Interviewer: What is the target, and where is its site?

Designer: It is an acyloxyacyl hydrolase from Acidithiobacillaceae, possibly just one domain. The site spans several strands and nearby loops. Nothing here comes from an assay; every structure and effect on binding is a model's prediction.

Interviewer: The target sequence is: MRYPFLSLCRPMLRSGSFIALSLLAPAAQAVQIMGNSAPYLSVGAGVFNLVGAVNAYGYNHTPAEINVEYQTGDKLYGIGFAWGLLANSDGGVDGYGGLYSNIALTPHWILTPLAALSGYRQGSSKDLGSTFLFRLELGLAYQLDNGSRVGLKIAHLSNGDLYARNPGENEVLLTYAFPLD

The starting minibinder, 64 residues long, is: DVLEIRRALIRMMKLMIEAMEKEAKEGGGGVAAVLNPFIEMLKDRLEQLEQELEIDEEKERARQ

Predicted complex (target, then binder):
């Protein structure tokens, strides 16, 4: 006659594993600057010259905008390189390149600062006082299970008072970014 | 249509706030401490965007 107590011992060994996993979960949260990854392509849609921007020289439009930004996967001390392009519905175009980082606030929420140099062609869009501008971005996105990121990005263009006039402009974009690997 | 784009941005901000609040509640005090400053920043910005949209929608109705 075989004893049934050998069947009871197996569930007890598995219970120990569940307890150990449960104790590790609360300690996982830390803010981290993210290192090397796949490169990303970010596409954005939104508005140009919105919120807090000072209208200048008779321009009071808030045109629609599209944006595309490439972000390197290889980084030095968590700092990568990014290139981007925007076009707005008043014919403004800006091309830029600079430094960026990804900061994991949680395993899902990623903050993405960028600082760049840019060249601006206004078309019928806002006169920004110069072709040469500085660009600042701050993105906040939720990272999906497939690695794609959905969120918002704010941006600012100005010439930093290097020229006689510095009107500046602010942007808000919906963003979708996906890994290129 | 810029007004529709601005409405979509506001909806997205509300969804992000809800998702962050849920994660802060479920993740405990450490997660909440990290997320709460960003939640409050988004709420403040959302209020500004809603006020400006309401003004511009009234201007559009007056033109029609």
């Amino acid at each position: 006659m075989r004893y049934p107590f050998l069947s009871l011992c197996r569930p007890m060994l598995r219970s120990g594993s569940f307890i150990a996993l449960s104790l590790l979960a609360p300690a996982a949260q830390a803010v981290q600057i993210m290192g090397n990854s796949a490169p990303y392509l970010s596409v954005g849609a939104g508005v140009f010259n919105l919120v807090g921007a000072v209208n200048a020289y008779g321009y009071n439009h808030t045109p629609a905008e599209i944006n595309v930004e490439y972000q390197t996967g290889d980084k030095l001390y968590g700092i990568g390189f990014a290139w981007g392009l925007l076009a707005n519905s008043d014919g403004g175009v800006d091309g830029y390149g600079g430094l960026y980082s990804n900061i994991a606030l949680t395993p899902h929420w990623i903050l993405t600062p960028l600082a760049a140099l840019s060249g601006y062609r206004q078309g019928s869009s806002k006169d920004l006082g110069s072709t040469f501008l500085f660009r600042l971005e701050l993105g906040l996105a939720y990272q999906l299970d497939n690695g794609s990121r959905v969120g918002l990005k704010i941006a600012h263009l100005s010439n930093g008072d290097l020229y006689a006039r510095n009107p500046g402009e602010n942007e808000v974009l919906l963003t979708y970014a996906f890994p290129l690997d | 249509d810029v007004l529709e784009i601005r409405r979509a941005l506001i909806r997205m901000m509300k969804l992000m706030i809800e998702a962050m609040e849920k994660e802060a509640k479920e993740g405990g005090g450490g997660v909440a401490a990290v997320l709460n400053p960003f939640i409050e920043m988004l709420k403040d910005r959302l209020e500004q965007l809603e006020q400006e949209l309401e003004i511009d929608e009234e201007k559009e109705r007056a033109r029609q």

Each step alters the parent sequence, meaning the best design so far. Where does Met16→Tyr with Ala19→Val stand relative to the start?

Designer: Behind it in predicted binding. Both swaps lie in the binder's first helix, but neither design has a reliable pose, so contacts cannot explain the result. Both swaps are dropped.

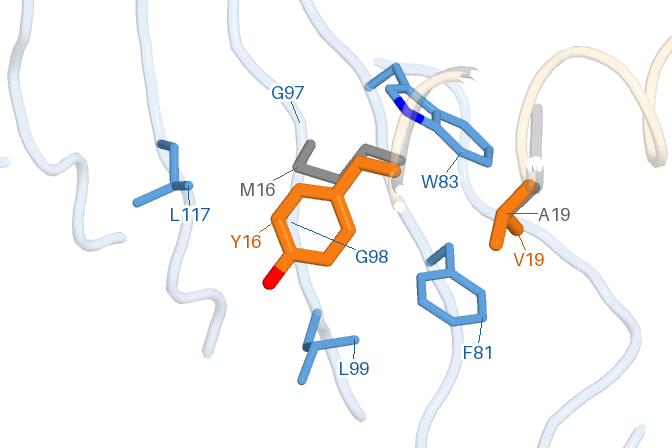
Met16→Tyr and Ala19→Val near target Phe81, Trp83 and Leu99, with the old binder overlaid on the new pose, old side chains gray, new ones orange and target residues blue. Each close-up shows one of several predicted models, with close polar atoms joined by dashes; the text counts only contacts that most of the models share.

Interviewer: Does Glu23→Ile improve binding, or is it a liability?

Designer: It's a predicted liability. This first-helix position trades charge for hydrocarbon, but the binder's placement is uncertain either way, leaving the cause unclear. Glu23 stays.

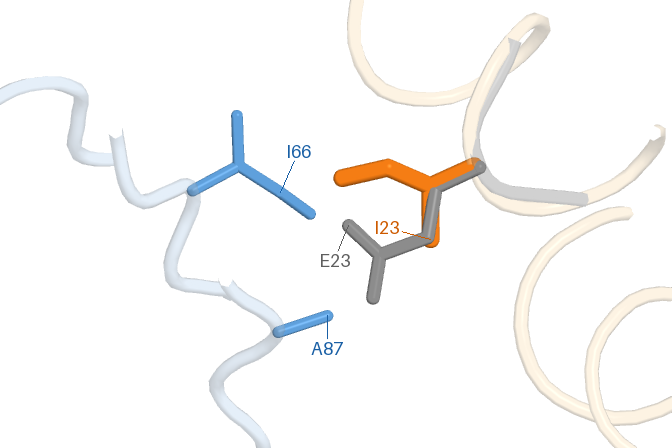
Glu23→Ile near target Ile66 and Ala87, with the old binder overlaid on the new pose.

Interviewer: Is the Arg6→Leu variant a tighter or a looser binder?

Designer: Far tighter, by prediction. The binder now has a credible pose, with Leu6 on its first helix against target Val47. That nonpolar surface probably suits leucine better than charged arginine. This becomes the parent sequence.

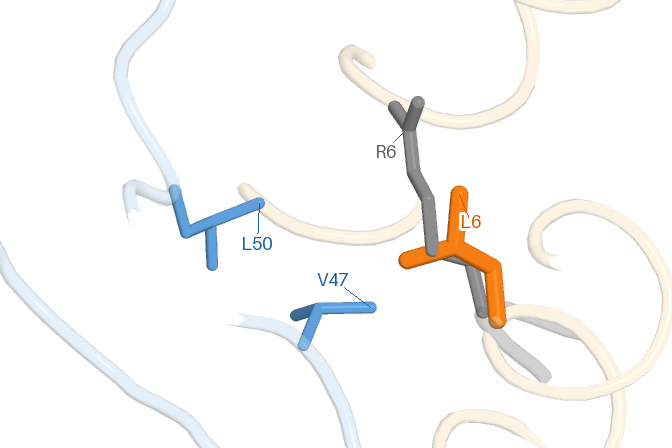
Arg6→Leu beside target Val47 and Leu50.

Interviewer: Where does Val2→Ile with Leu49→Glu stand?

Designer: Far behind the parent sequence in modelled binding. Binder Val2 rests on target Pro63 and Ala64, and Leu49, in the second helix, meets target Leu50. The variant has no dependable pose. Placing a charge against leucine may be costly, but this step cannot separate the swaps. Neither is kept.

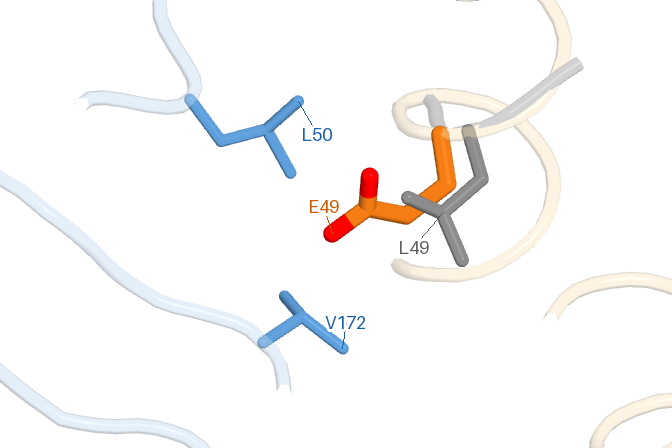
Leu49→Glu near target Leu50 and Val172, with the variant overlaid on the earlier pose.

Interviewer: Does Glu52→Gln help or hinder?

Designer: It improves predicted binding and is kept. This second-helix residue retains its contact with target Leu50, adds one with Thr62, and hydrogen-bonds to the target's Thr62 and Val51 backbone. Glutamine's amide can donate hydrogen bonds, which charged glutamate cannot, and that plausibly explains the gain.

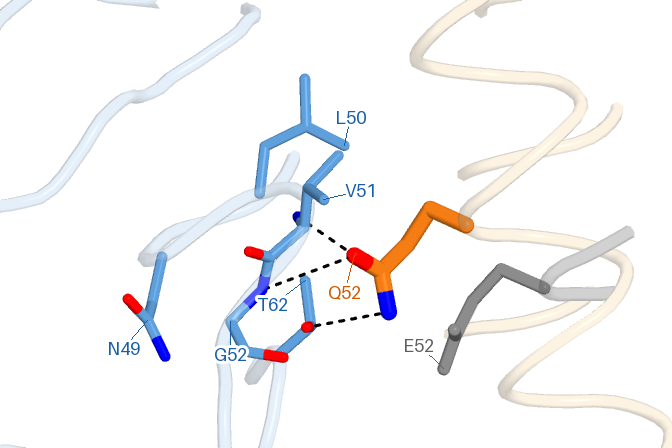
Glu52→Gln with target Leu50, Val51 and Thr62.

Interviewer: Is Met13→Ala tighter or looser?

Designer: Tighter, as computed, so it carries forward. Methionine in the first helix lies against target Leu152, whereas alanine only grazes it. Reduced contact doesn't itself explain a gain, though the longer side chain may crowd the interface.

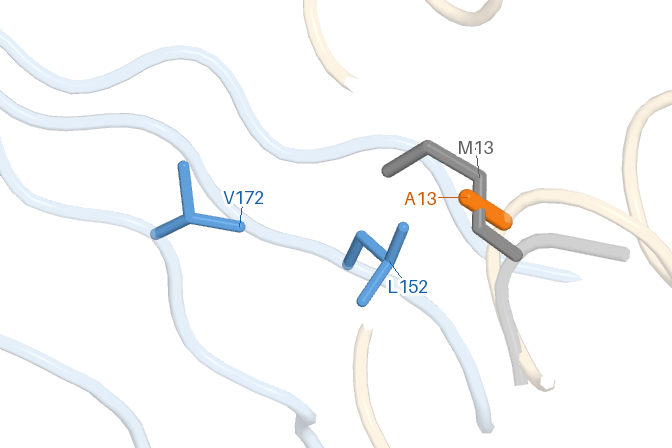
Met13→Ala near target Leu152 and Val172.

Interviewer: How does Glu23→Lys compare with the parent sequence?

Designer: It falls far behind in predicted binding. Binder Glu23 hydrogen-bonds to target Thr106 and Trp109; with lysine, the whole pose becomes uncertain. Lysine reverses the charge and cannot accept those bonds. A need for an acceptor would also fit the earlier isoleucine result. Glu23 stays.

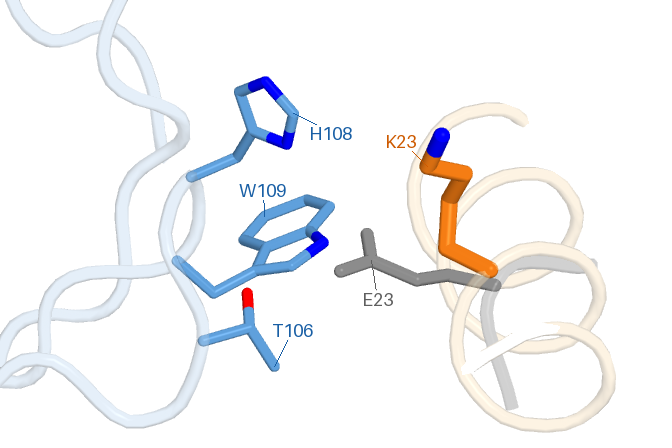
Glu23→Lys near target Thr106, His108 and Trp109, with the variant overlaid on the earlier pose.

Interviewer: Is Met20→Ser an improvement or a liability?

Designer: A liability, the model says. This first-helix methionine covers target Trp109 and Leu140, while small, polar serine scarcely reaches Leu140. Binder Glu23 also loses both hydrogen bonds. New contacts elsewhere, including binder Ala19 against target Trp109, apparently fail to compensate, and Met20 remains.

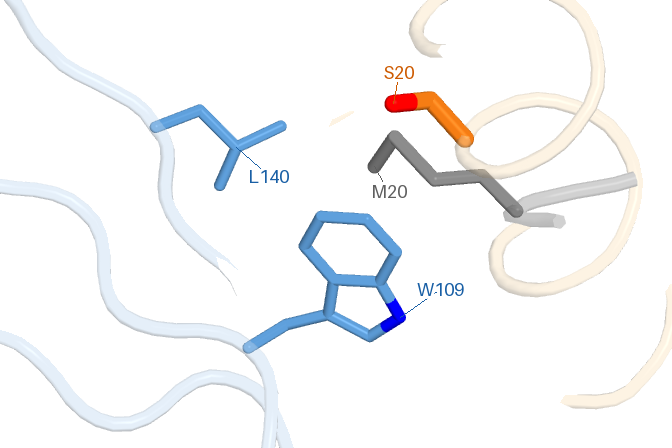
Met20→Ser beside target Trp109 and Leu140.

Interviewer: Does Ala19→Ile tighten or loosen binding?

Designer: It is predicted to loosen it greatly. Alanine just brushes target Trp109. With isoleucine the binder shifts, position 19 skims target Val47 instead, and binder Glu23 loses its hold on target Thr106. There may be no room for a branched side chain, which fits the earlier pair containing valine. Alanine is retained.

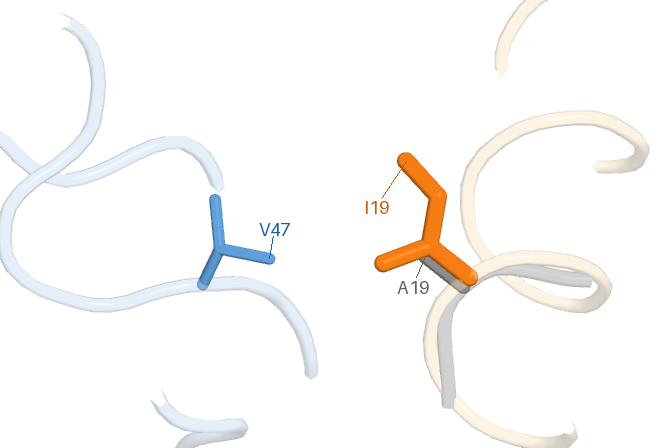
Ala19→Ile near target Val47, with the old binder overlaid on the new pose.

Interviewer: Where does Leu6→Ser stand?

Designer: Far behind in expected binding, so it is discarded. Leucine sits against target Val47, while serine leaves no trustworthy pose. Together with arginine, this suggests the position needs a hydrophobic side chain.

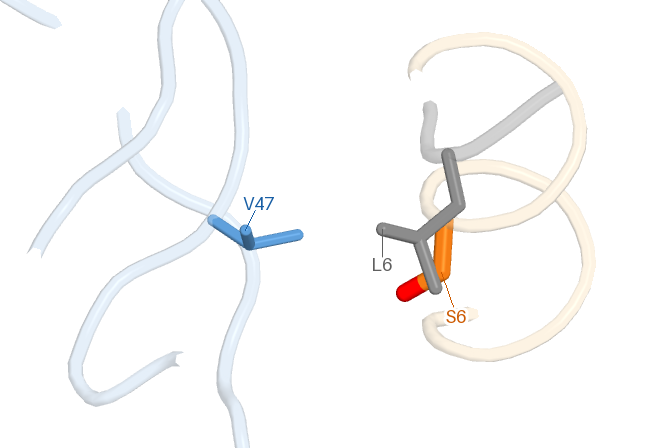
Leu6→Ser beside target Val47.

Interviewer: Do Val34→Thr and Arg45→Thr together help or hurt?

Designer: They improve computed binding, and both join the parent sequence. In the second helix, position 34 keeps target Leu105 but gives up Gln29 and Val31, while position 45 moves from target Ile154 to Val172. Binder Leu35 also gains contact with target Leu105. Removing a long, charged side chain from nonpolar surroundings may help, but neither swap can be credited alone.

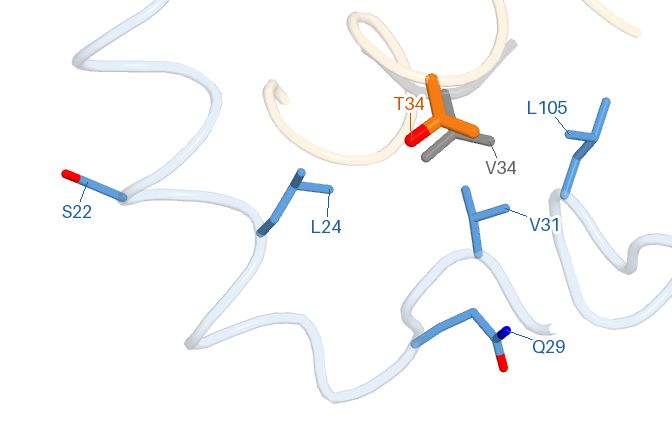
Val34→Thr with target Gln29, Val31 and Leu105.

Interviewer: Is Phe38→Trp tighter or looser?

Designer: Neither; predicted affinity roughly matches the parent sequence. Either aromatic ring reaches from the second helix to target Leu105 and Leu111. Tryptophan also meets target Leu138, without evident benefit, so Phe38 stays.

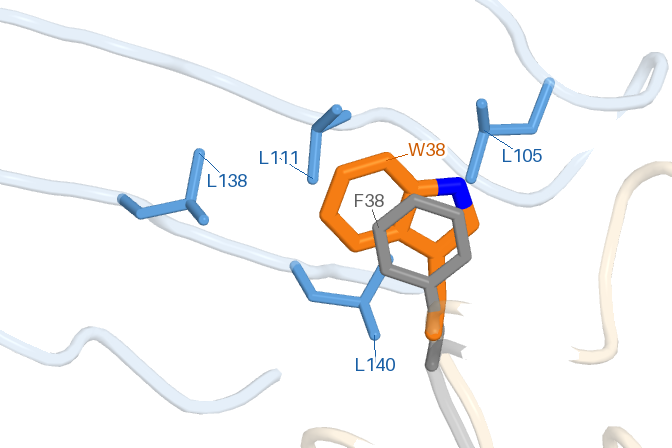
Phe38→Trp among target Leu105, Leu111, Leu138 and Leu140.

Interviewer: Where does Ile5→Ala with Leu6→Tyr land?

Designer: Behind in modelled binding, and neither is kept. Binder Ile5 nestles against target Gly46 and Ala64, while alanine only grazes Gly46 and Val47. Tyrosine keeps target Val47 and adds Leu50 and Thr62, but binder Met12 and Leu35 lose contacts. Either lost packing at position 5 or extra bulk at position 6 could be responsible.

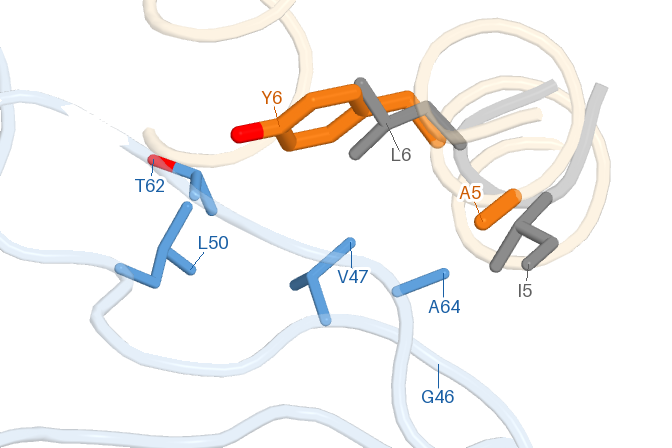
Ile5→Ala and Leu6→Tyr with target Gly46, Val47, Leu50, Thr62 and Ala64.

Interviewer: Is Met12→Ala with Met20→Leu a benefit or a liability?

Designer: Neither; the pair is predicted to be about neutral. Met12, in the first helix, spans target Val150, Gly151, Leu152 and Leu174, and alanine merely brushes the last two. Binder Leu20 keeps target Trp109 but loses Leu140, while binder Thr34 gains target Val31. Leucine may preserve nonpolar cover that serine cannot, though the swaps could also offset each other. Both methionines remain.

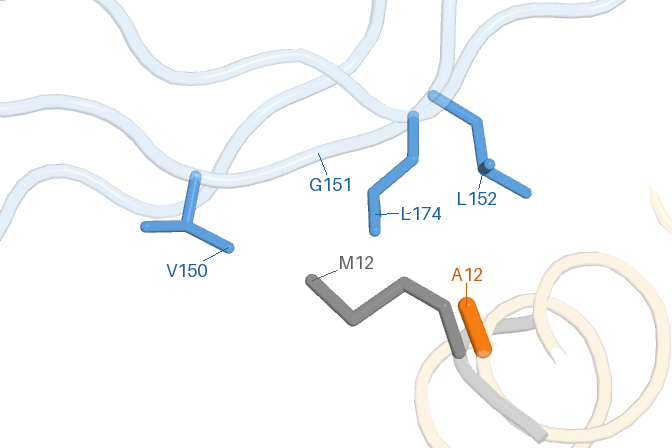
Met12→Ala with target Val150, Gly151, Leu152 and Leu174.

Interviewer: Does Lys59→Ser bind more tightly or more loosely?

Designer: Expected affinity is about the same. Late in the second helix, lysine hydrogen-bonds to the backbone of target Asn60, whereas serine makes no lasting contact. That bond may be worth little because water competes for it. The parent sequence is unchanged.

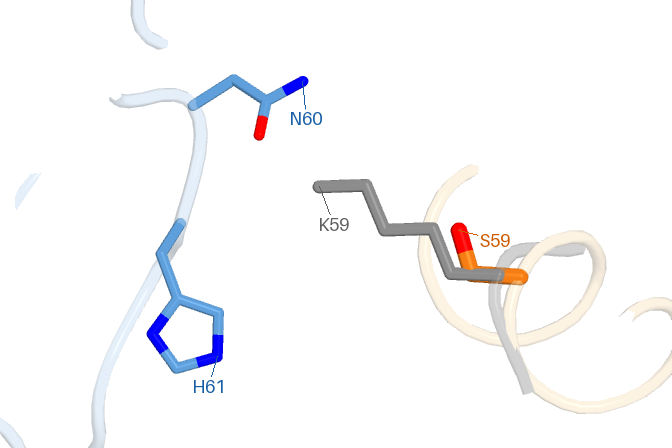
Lys59→Ser near target Asn60 and His61.

Interviewer: Where does Ile5→Trp stand?

Designer: Roughly level in predicted binding. Tryptophan retains target Gly46 and Ala64 and extends to Ala45, Glu65 and Ile66. There seems to be room for a large ring, but no reward for it, so Ile5 stays.

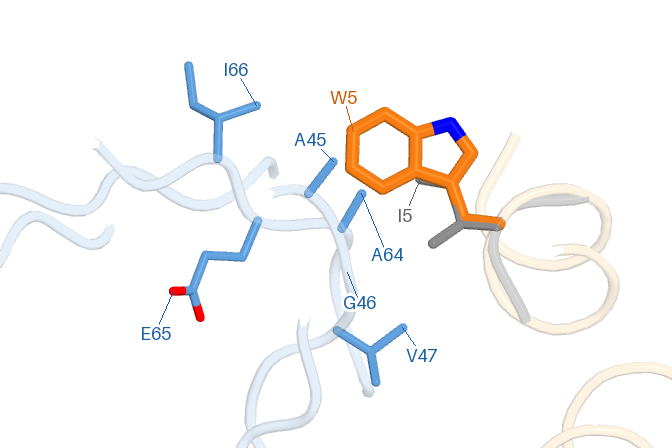
Ile5→Trp with target Ala45, Gly46, Ala64, Glu65 and Ile66.

Interviewer: Does Met12→Val improve binding or impair it?

Designer: Neither; it computes as about neutral and is not adopted. The shorter valine holds target Leu152 and Leu174 but lets go of Val150 and Gly151. As in the pair containing alanine, methionine's reach appears dispensable.

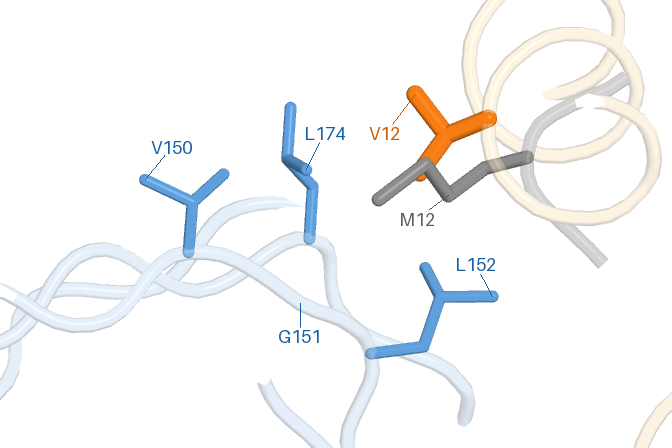
Met12→Val with target Val150, Gly151, Leu152 and Leu174.

Interviewer: Which design is best overall?

Designer: The one carrying Arg6→Leu, Met13→Ala, Val34→Thr, Arg45→Thr and Glu52→Gln. It is predicted to bind far better than the start, with a confidently modelled interface. Its sequence is: DVLEILRALIRMAKLMIEAMEKEAKEGGGGVAATLNPFIEMLKDTLEQLEQQLEIDEEKERARQ

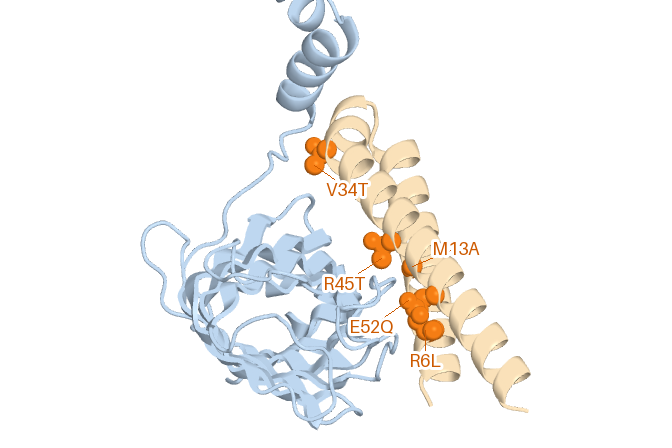
The final complex, with the target pale blue, the binder pale orange and side chains that differ from the start as orange spheres.

Interviewer: So what does this target want from a binder?

Designer: The predictions favor two helices presenting a largely hydrophobic face. On the first, that means leucine at position 6 against target Val47 and a sizeable nonpolar residue at 20 against target Trp109, with small alanines at 13 and 19. Binder Leu9 and Met16 also line the interface, as do Phe38, Met41, Leu42 and Leu49 on the second helix, though most are never varied alone. Threonines at 34 and 45 are favored as a pair.

Two polar binder residues appear to matter: Glu23, bonding to target Thr106 and Trp109, and Gln52, bonding to the target's Val51 backbone and Thr62. Binder positions 5, 12, 38 and 59 tolerate some change, so more contact is not automatically better. The predictions argue against arginine or serine at 6, branched bulk at 19, serine at 20, lysine or isoleucine at 23 and, less certainly, a negative charge at 49.